The target is a probable Brix domain-containing ribosomal biogenesis protein from Methanohalophilus: MLISSSRSPSPPTRTLCKYLASFFNCEYVTRGKSGLEDILYGMDAETLLIVGQYHGNPASMTFLDSEGQQQLSIWMNVVFYDKPKKSSSKDSMPSIKGSGKLAGFLADLLPEGNNNSRCSIQVADDLMSFYCNGNNLFNLKIKGFKTTDD

The starting design is a 93-residue minibinder: DIFRTFTPEEIEQIRRENREWAEYMARVIGEAPLSGEDRERFRARLDAIAENAPARLDELVGQGATARKINRAMSLPRRQLRRLERRVERAAQ

Predicted structure:
């Protein structure tokens, strides 16, 4: 998975991108002058995550495939509690937990984790909670989400 | 159904398409007016893509991945092959 943002990201938008990249052990690419097509052209990942903002606050996550087709869009508010620590373990993908509709879509899109991971995402349709070693790092308060089938 | 899986026949069709793309690119690299060094480099890149794509498909099938997840994953090697074709064309000029 590759992570980037909308153009001209605010400090908290950049913070969310860095937190997600650290949490998922994937690359965050700064947007710069690059268009979306330029990012997709050079990408060797199956999924691109774009973090969007509204009035300087992180407000959306849009998951794209390698062709740029939108797969899932999420609208949310972010609450930060603690900074993700960089992990040396590349085999330790976060587990996704939850039984709701959003949990199913995220499990389909995100890299597969397992129960041996020290990091997890608890997913309900109204809240995503990011944990490592039992510590809540940040939360997304979900306002809504949409798939390509909606 | 957004969570359906592919049948074995559908998986075999994907394997066939991946092989057909790899065979096409092998012909493009073999027929283009390239230096020996460029031909070897482009062939090595093709061989890596052609090995990795079926390995990724096998992994996803073994995990019980959805048809949507498999289609997203298989878009990547097809895109890599399109980029390789453009690089061959530029080098052949």
């Amino acid at each position: 998975m590759l992570i980037s943002s909308s153009r001209s990201p605010s400090p908290p938008t950049r913070t969310l991108c860095k937190y997600l990249a650290s949490f998922f052990n994937c690359e965050y690419v700064t947007r710069g002058k690059s268009g979306l097509e330029d990012i997709l052209y050079g990408m060797d990942a199956e999924t691109l995550l774009i973090v969007g903002q509204y009035h300087g606050n992180p407000a959306s996550m849009t998951f794209l495939d390698s062709e740029g087709q939108q797969q899932l869009s999420i609208w949310m508010n972010v609450v930060f509690y603690d900074k993700p620590k960089k992990s040396s373990s590349k085999d330790s993908m976060p587990s996704i937990k939850g039984s709701g509709k959003l949990a199913g879509f995220l499990a389909d899109l995100l890299p597969e984790g397992n129960n041996n991971s020290r990091c997890s995402i608890q997913v309900a349709d109204d809240l995503m909670s990011f944990y490592c070693n039992g510590n809540n790092l940040f939360n997304l308060k979900i306002k809504g989400f949409k798939t390509t089938d909606d | 159904d957004i969570f359906r899986t592919f049948t074995p026949e559908e998986i075999e069709q994907i394997r066939r398409e991946n092989r057909e793309w790899a065979e096409y690119m092998a012909r493009v690299i073999g027929e283009a007016p390239l230096s020996g060094e460029d031909r070897e480099r482009f062939r090595a890149r093709l061989d890596a893509i052609a090995e990795n794509a079926p390995a990724r498909l096998d992994e996803l099938v073994g995990q019980g991945a959805t048809a949507r997840k498999i289609n997203r994953a298989m878009s990547l090697p097809r895109r890599q092959l399109r980029r390789l074709e453009r690089r061959v064309e530029r080098a052949a000029q």

The site is rich in acidic target residues, including D44, E46, D65, E67 and D108, with nonpolar surface at L40, Y41, F105 and L109. The binder meets it mainly through helix 3. All structures and binding effects here are computed estimates, untested by experiment.

Each mutant is compared with the template, the best design so far, and a mutation is carried forward only if it improves on that template.

## Mutant 1: L76->H

Binder L76, on helix 3, rests against target D44, A45 and E46. How does binding shift, if at all, with L76->H?

Prediction: It shifts sharply downward. The mutant cannot be placed reliably on the target. Leucine probably fits this loop in a way that a flat, polar ring cannot.

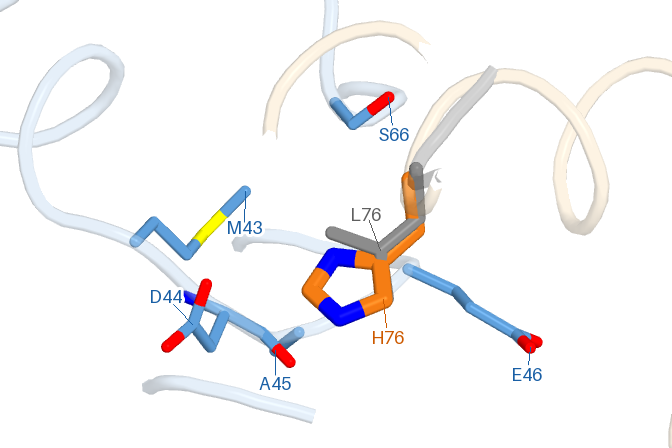
L76->H overlaid on the template's pose, with the old side chain gray, the new one orange and target residues, including D44, A45 and E46, blue. Only one of the repeated predictions is pictured each time, with dashes for its possible hydrogen bonds; only those that persist from model to model count as bonds in the text.

## Mutant 2: A73->R

Binder A73, on helix 3, just grazes target E46. Does A73->R help or hurt?

Prediction: It hurts badly. No dependable binding arrangement emerges. Although arginine could in principle pair with E46, there may be too little room for it.

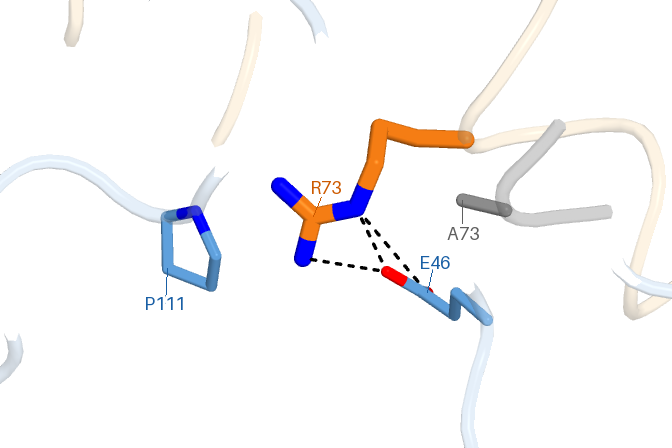
A73->R beside target E46 and P111.

## Mutant 3: R72->N

Binder R72, on helix 3, lies against target D65, Q71 and L109. It hydrogen-bonds to Q71 and the D108 backbone, and forms a salt bridge with D108. Would R72->N help or hurt the interaction?

Prediction: It would hurt greatly. The binder's placement becomes uncertain. Short, polar asparagine likely supplies neither arginine's charge pairing nor the packing of its hydrocarbon stem.

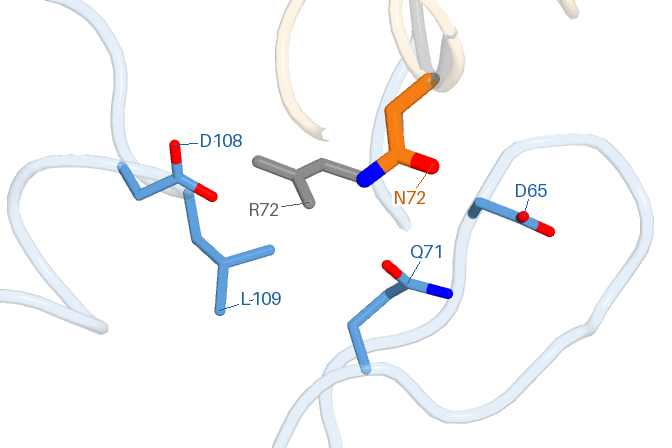
R72->N overlaid on the template's pose, near target D65, Q71, D108 and L109.

## Mutant 4: K69->I

Binder K69, early in helix 3, leans on target D108. Should K69->I be considered a downgrade from the template?

Prediction: Yes, a large downgrade. No convincing complex forms. A flexible, positive side chain plausibly suits these acidic surroundings better than a branched, nonpolar one.

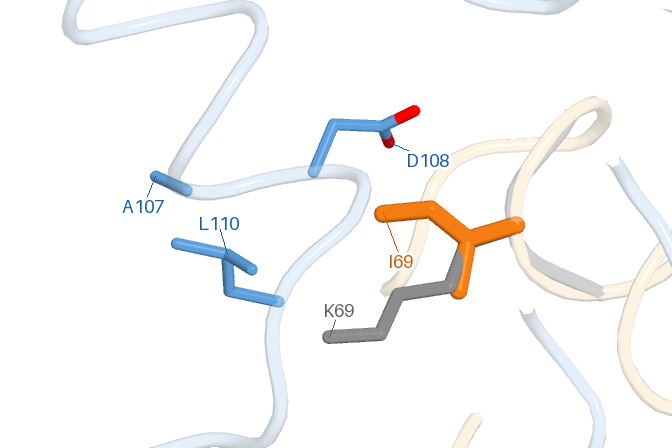
K69->I overlaid on the template's pose, near target A107, D108 and L110.

## Mutant 5: R83->F

Binder R83, farther along helix 3, touches target Y41, hydrogen-bonds to the Y41 and M43 backbones, and forms a salt bridge with D44. How does binding shift, if at all, with R83->F?

Prediction: It shifts upward, and this mutant becomes the template. F83 gives up the polar bonds but stays against Y41. Aromatic packing apparently outweighs them, perhaps because water competes for exposed polar groups.

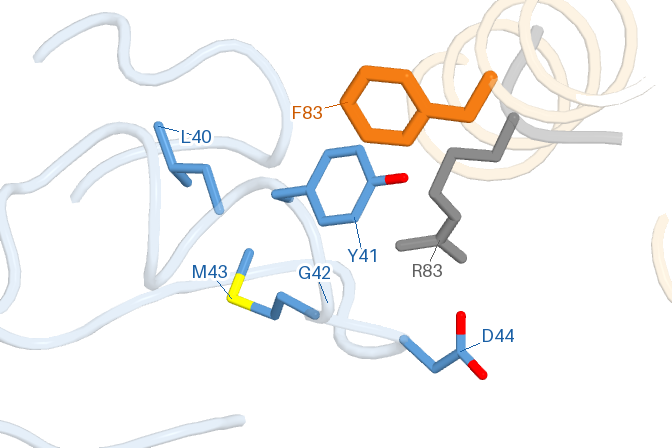
R83->F beside the target stretch from L40 to D44.

## Mutant 6: R79->E

In the new template, binder R79 on helix 3 contacts target L40, S66 and E67, with a hydrogen bond to the S66 backbone and a salt bridge to E67. Does R79->E help or hurt?

Prediction: It hurts severely. The binder finds no well-defined position. Reversing the charge probably turns attraction to target E67 into repulsion.

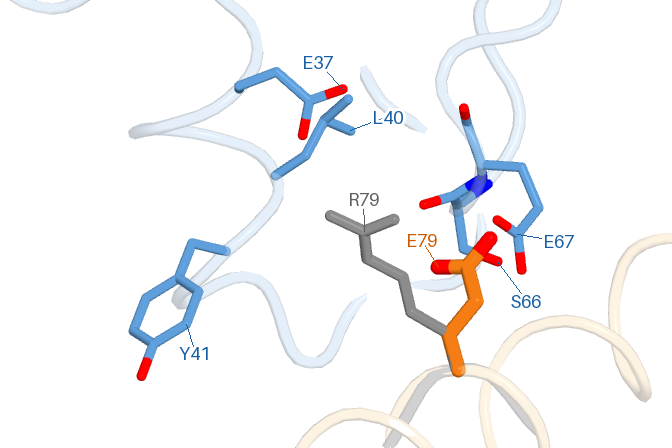
R79->E overlaid on the template's pose, near target L40, S66 and E67.

## Mutant 7: T66->N

Binder T66, in the loop before helix 3, hydrogen-bonds to target D108. Would T66->N help or hurt the interaction?

Prediction: It would hurt. N66 keeps the hydrogen bond, but binder I2, F3 and A73 lose their packing against target F105, G104 and E46, respectively. Branched threonine may hold the loop in a shape that seats the rest of the binder.

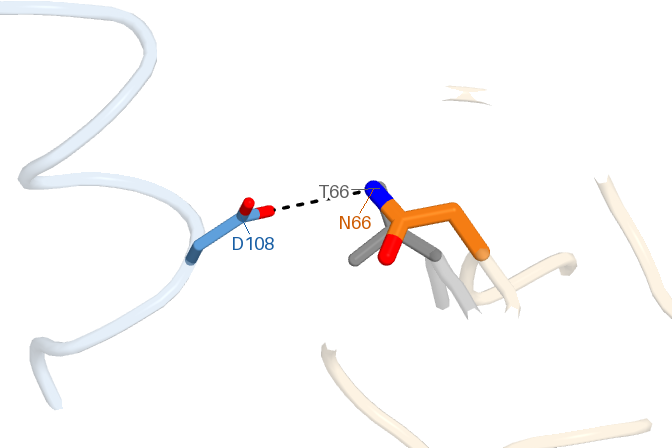
T66->N beside target D108.

## Mutant 8: A73->L

Binder A73 now sits against target E46. Should A73->L be considered a downgrade?

Prediction: Yes, a steep downgrade. The mutant has no trustworthy docked structure. Both charged arginine and nonpolar leucine fare poorly here, which suggests that size is the problem.

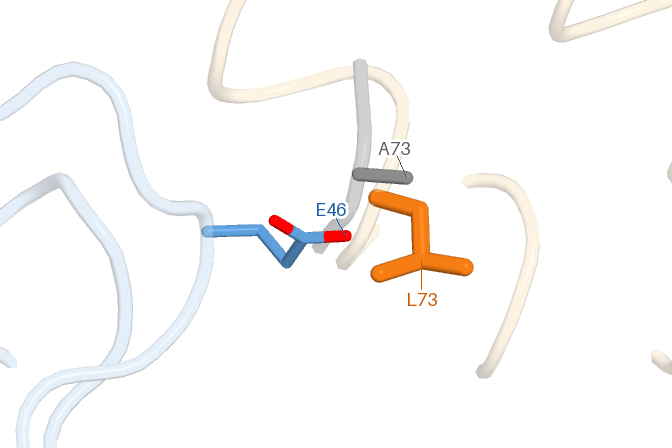
A73->L beside target E46.

## Mutant 9: R79->W

Binder R79 still spans target L40, S66 and E67. How does binding shift, if at all, with R79->W?

Prediction: It shifts far downward. The complex is too uncertain for new contacts to be read. The broad, rigid double ring may be hard to fit between the two target loops, and it cannot replace the salt bridge.

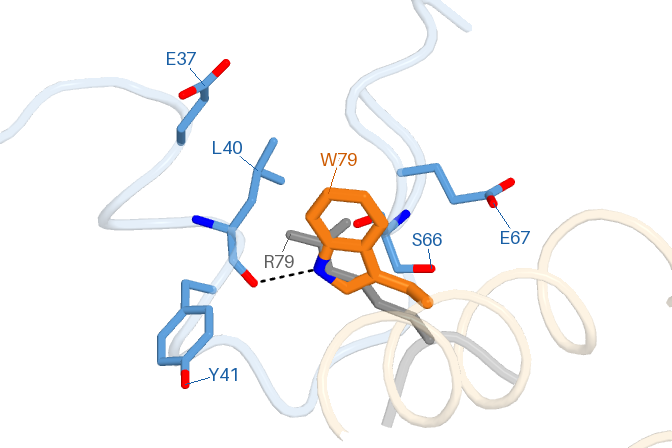
R79->W among target E37, L40, Y41, S66 and E67.

## Mutant 10: S75->A

Binder S75, on helix 3, only brushes target S66 and E67. Does S75->A help or hurt?

Prediction: Neither, so the template keeps serine. A75 makes the same faint contacts, while binder F3 gains packing against target F105. The hydroxyl seems to contribute little in this template.

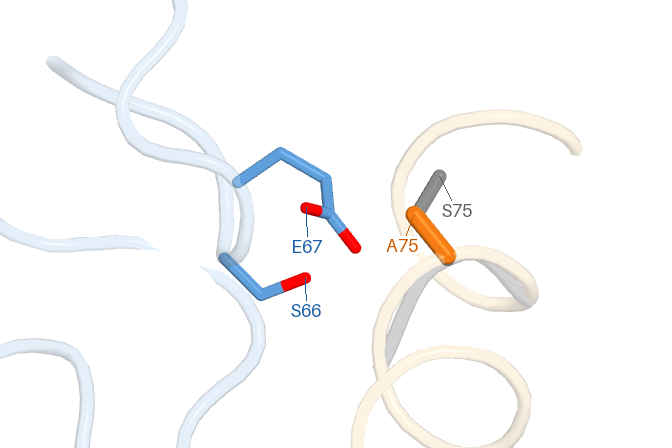
S75->A beside target S66 and E67.

## Mutant 11: R72->I

Binder R72 now lies along target D65, Q71, D108 and L109, keeping its salt bridge to D108 and its hydrogen bond to that residue's backbone. Would R72->I help or hurt the interaction?

Prediction: It would help greatly, and I72 joins F83 in the template. Isoleucine nestles against target Q71. Binder R68 takes up a salt bridge with target D108 and contacts F105, and binder S75 hydrogen-bonds to target S66. Binder F3 and Q63 lose their contacts with target G104 and E112.

A compact nonpolar group probably supplies packing that asparagine cannot, while a neighbor takes over the charge pairing.

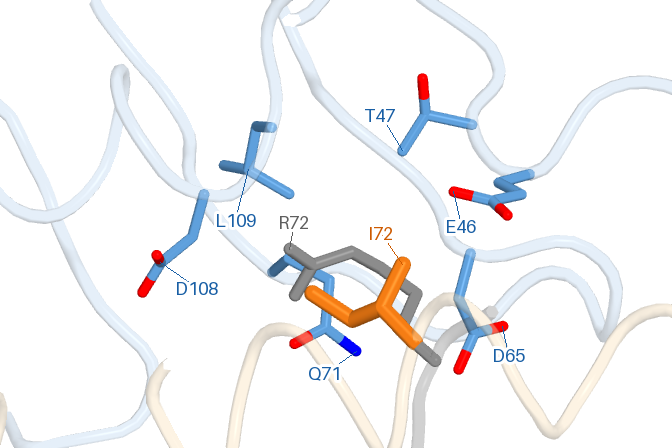
R72->I among target D65, Q71, D108 and L109.

## Mutant 12: R82->K

Binder R82, on helix 3, forms a salt bridge with target E67. Should R82->K be considered a downgrade?

Prediction: No, essentially a lateral move, and arginine stays. K82 makes the same bridge, so the positive charge seems to matter more than the group carrying it.

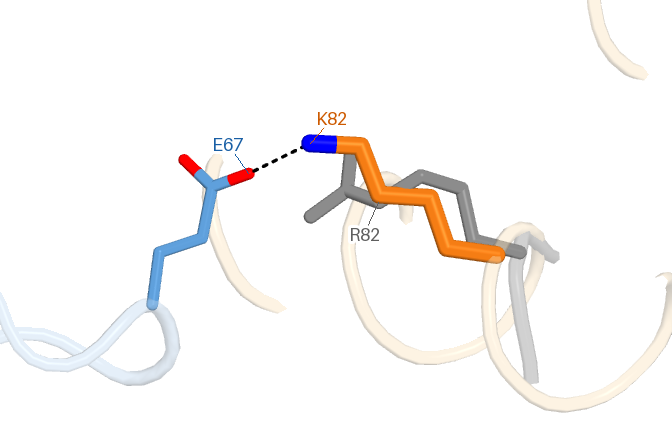
R82->K beside target E67.

## Mutant 13: I72->S

Binder I72 rests against target Q71. How does binding shift, if at all, with I72->S?

Prediction: It shifts steeply downward. The binder no longer settles into a clear position. Serine, like asparagine, is short and polar, which supports the idea that this position needs hydrocarbon surface.

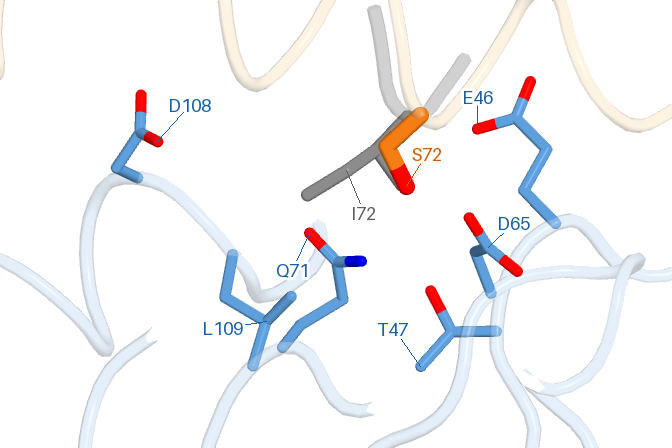
I72->S among target T47, D65, Q71 and L109.

## Mutant 14: R79->Y

Binder R79 now touches target L40 and S66 and hydrogen-bonds to both backbones, without its earlier bridge to E67. Does R79->Y help or hurt?

Prediction: Neither, and the template is unchanged. Y79 hydrogen-bonds to the target L40 and G42 backbones and lies against M43 and S66. Binder I72 reaches target L109. Binder S75 meets target D65 and moves its hydrogen bond to the S66 backbone, while the binder L76 backbone loses its bond to S66.

These exchanges appear to cancel. Tyrosine may fit more easily than the broader tryptophan, though the two are tested in different templates.

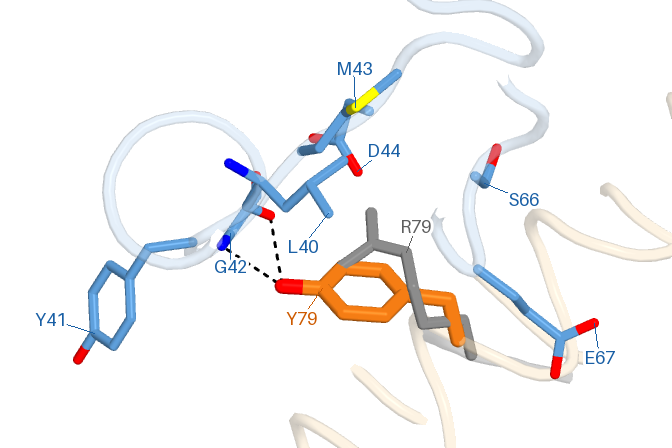
R79->Y among target L40, G42, M43 and S66.

## Mutant 15: Q80->S

Binder Q80, on helix 3, hydrogen-bonds to target D44. Would Q80->S help or hurt the interaction?

Prediction: It would hurt a great deal. No reliable complex results. Serine can also donate a hydrogen bond, but it is probably too short to reach D44.

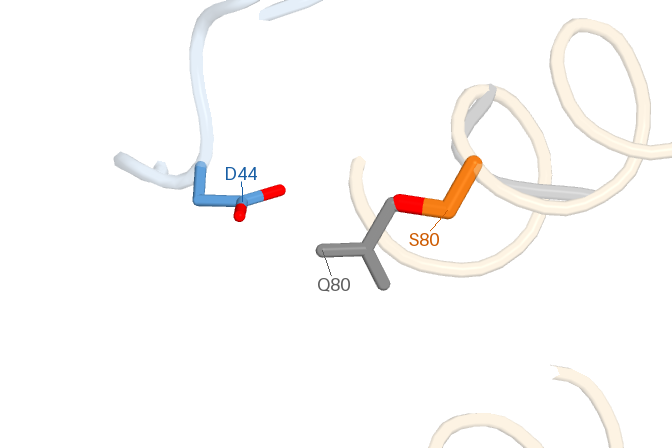
Q80->S overlaid on the template's pose, near target D44.

## Mutant 16: R79->A

Binder R79 retains its packing and hydrogen bonds with target L40 and S66. Should R79->A be considered a downgrade?

Prediction: No, an upgrade, and A79 enters the template. Alanine tucks against target S66 and E67. Binder I72 gains contact with target L109, and binder S75 with D65 and the S66 backbone, while the earlier bonds from binder S75 and L76 to S66 disappear.

Tyrosine brings the same changes elsewhere, so they alone do not explain the gain. Small, helix-favoring alanine may seat the helix more comfortably, without glutamate's repulsion or tryptophan's bulk.

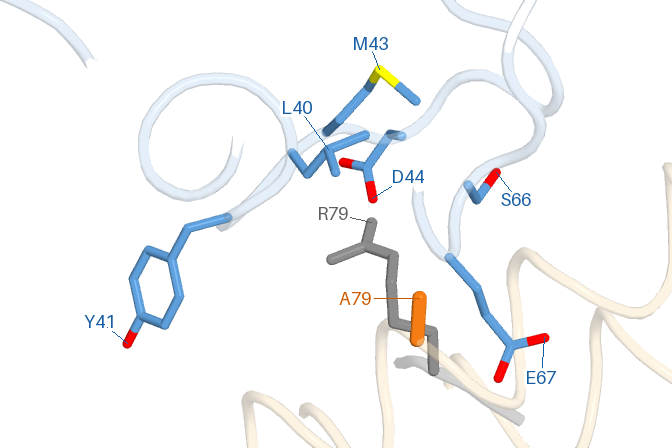
R79->A among target L40, Y41, S66 and E67.

## What the target wants

The best design overall combines R72->I, R79->A and R83->F: DIFRTFTPEEIEQIRRENREWAEYMARVIGEAPLSGEDRERFRARLDAIAENAPARLDELVGQGATARKINIAMSLPRAQLRFLERRVERAAQ

It is predicted to bind far better than the starting design, with a confidently modeled interface.

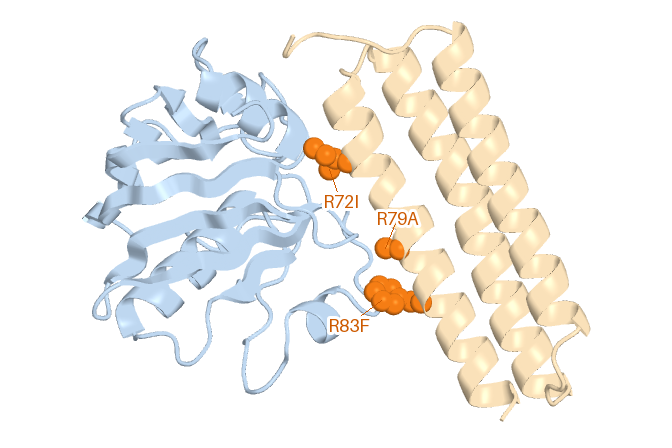
The final complex, with the target pale blue, the binder pale orange and the side chains from R72->I, R79->A and R83->F as orange spheres.

The predictions favor a binder whose helix 3 presents a largely nonpolar face, despite the acidic site. It carries isoleucine at 72 against target Q71 and L109, leucine at 76 against the target loop from D44 to E46, and phenylalanine at 83 against target L40 and Y41. Between them, alanine is favored at binder positions 73 and 79, although 79 also accepts arginine or tyrosine.

Around that face, the modeled interface is polar. Binder T66 and Q80 hydrogen-bond to target D108 and D44. Binder R68, K69 and R82 pair with target D108, E112 and E67, and lysine serves about equally well at 82.

The predictions argue against bulk at binder position 73, short polar residues at 72, and glutamate or tryptophan at 79. They also disfavor asparagine at 66, isoleucine at 69, histidine at 76 and serine at 80.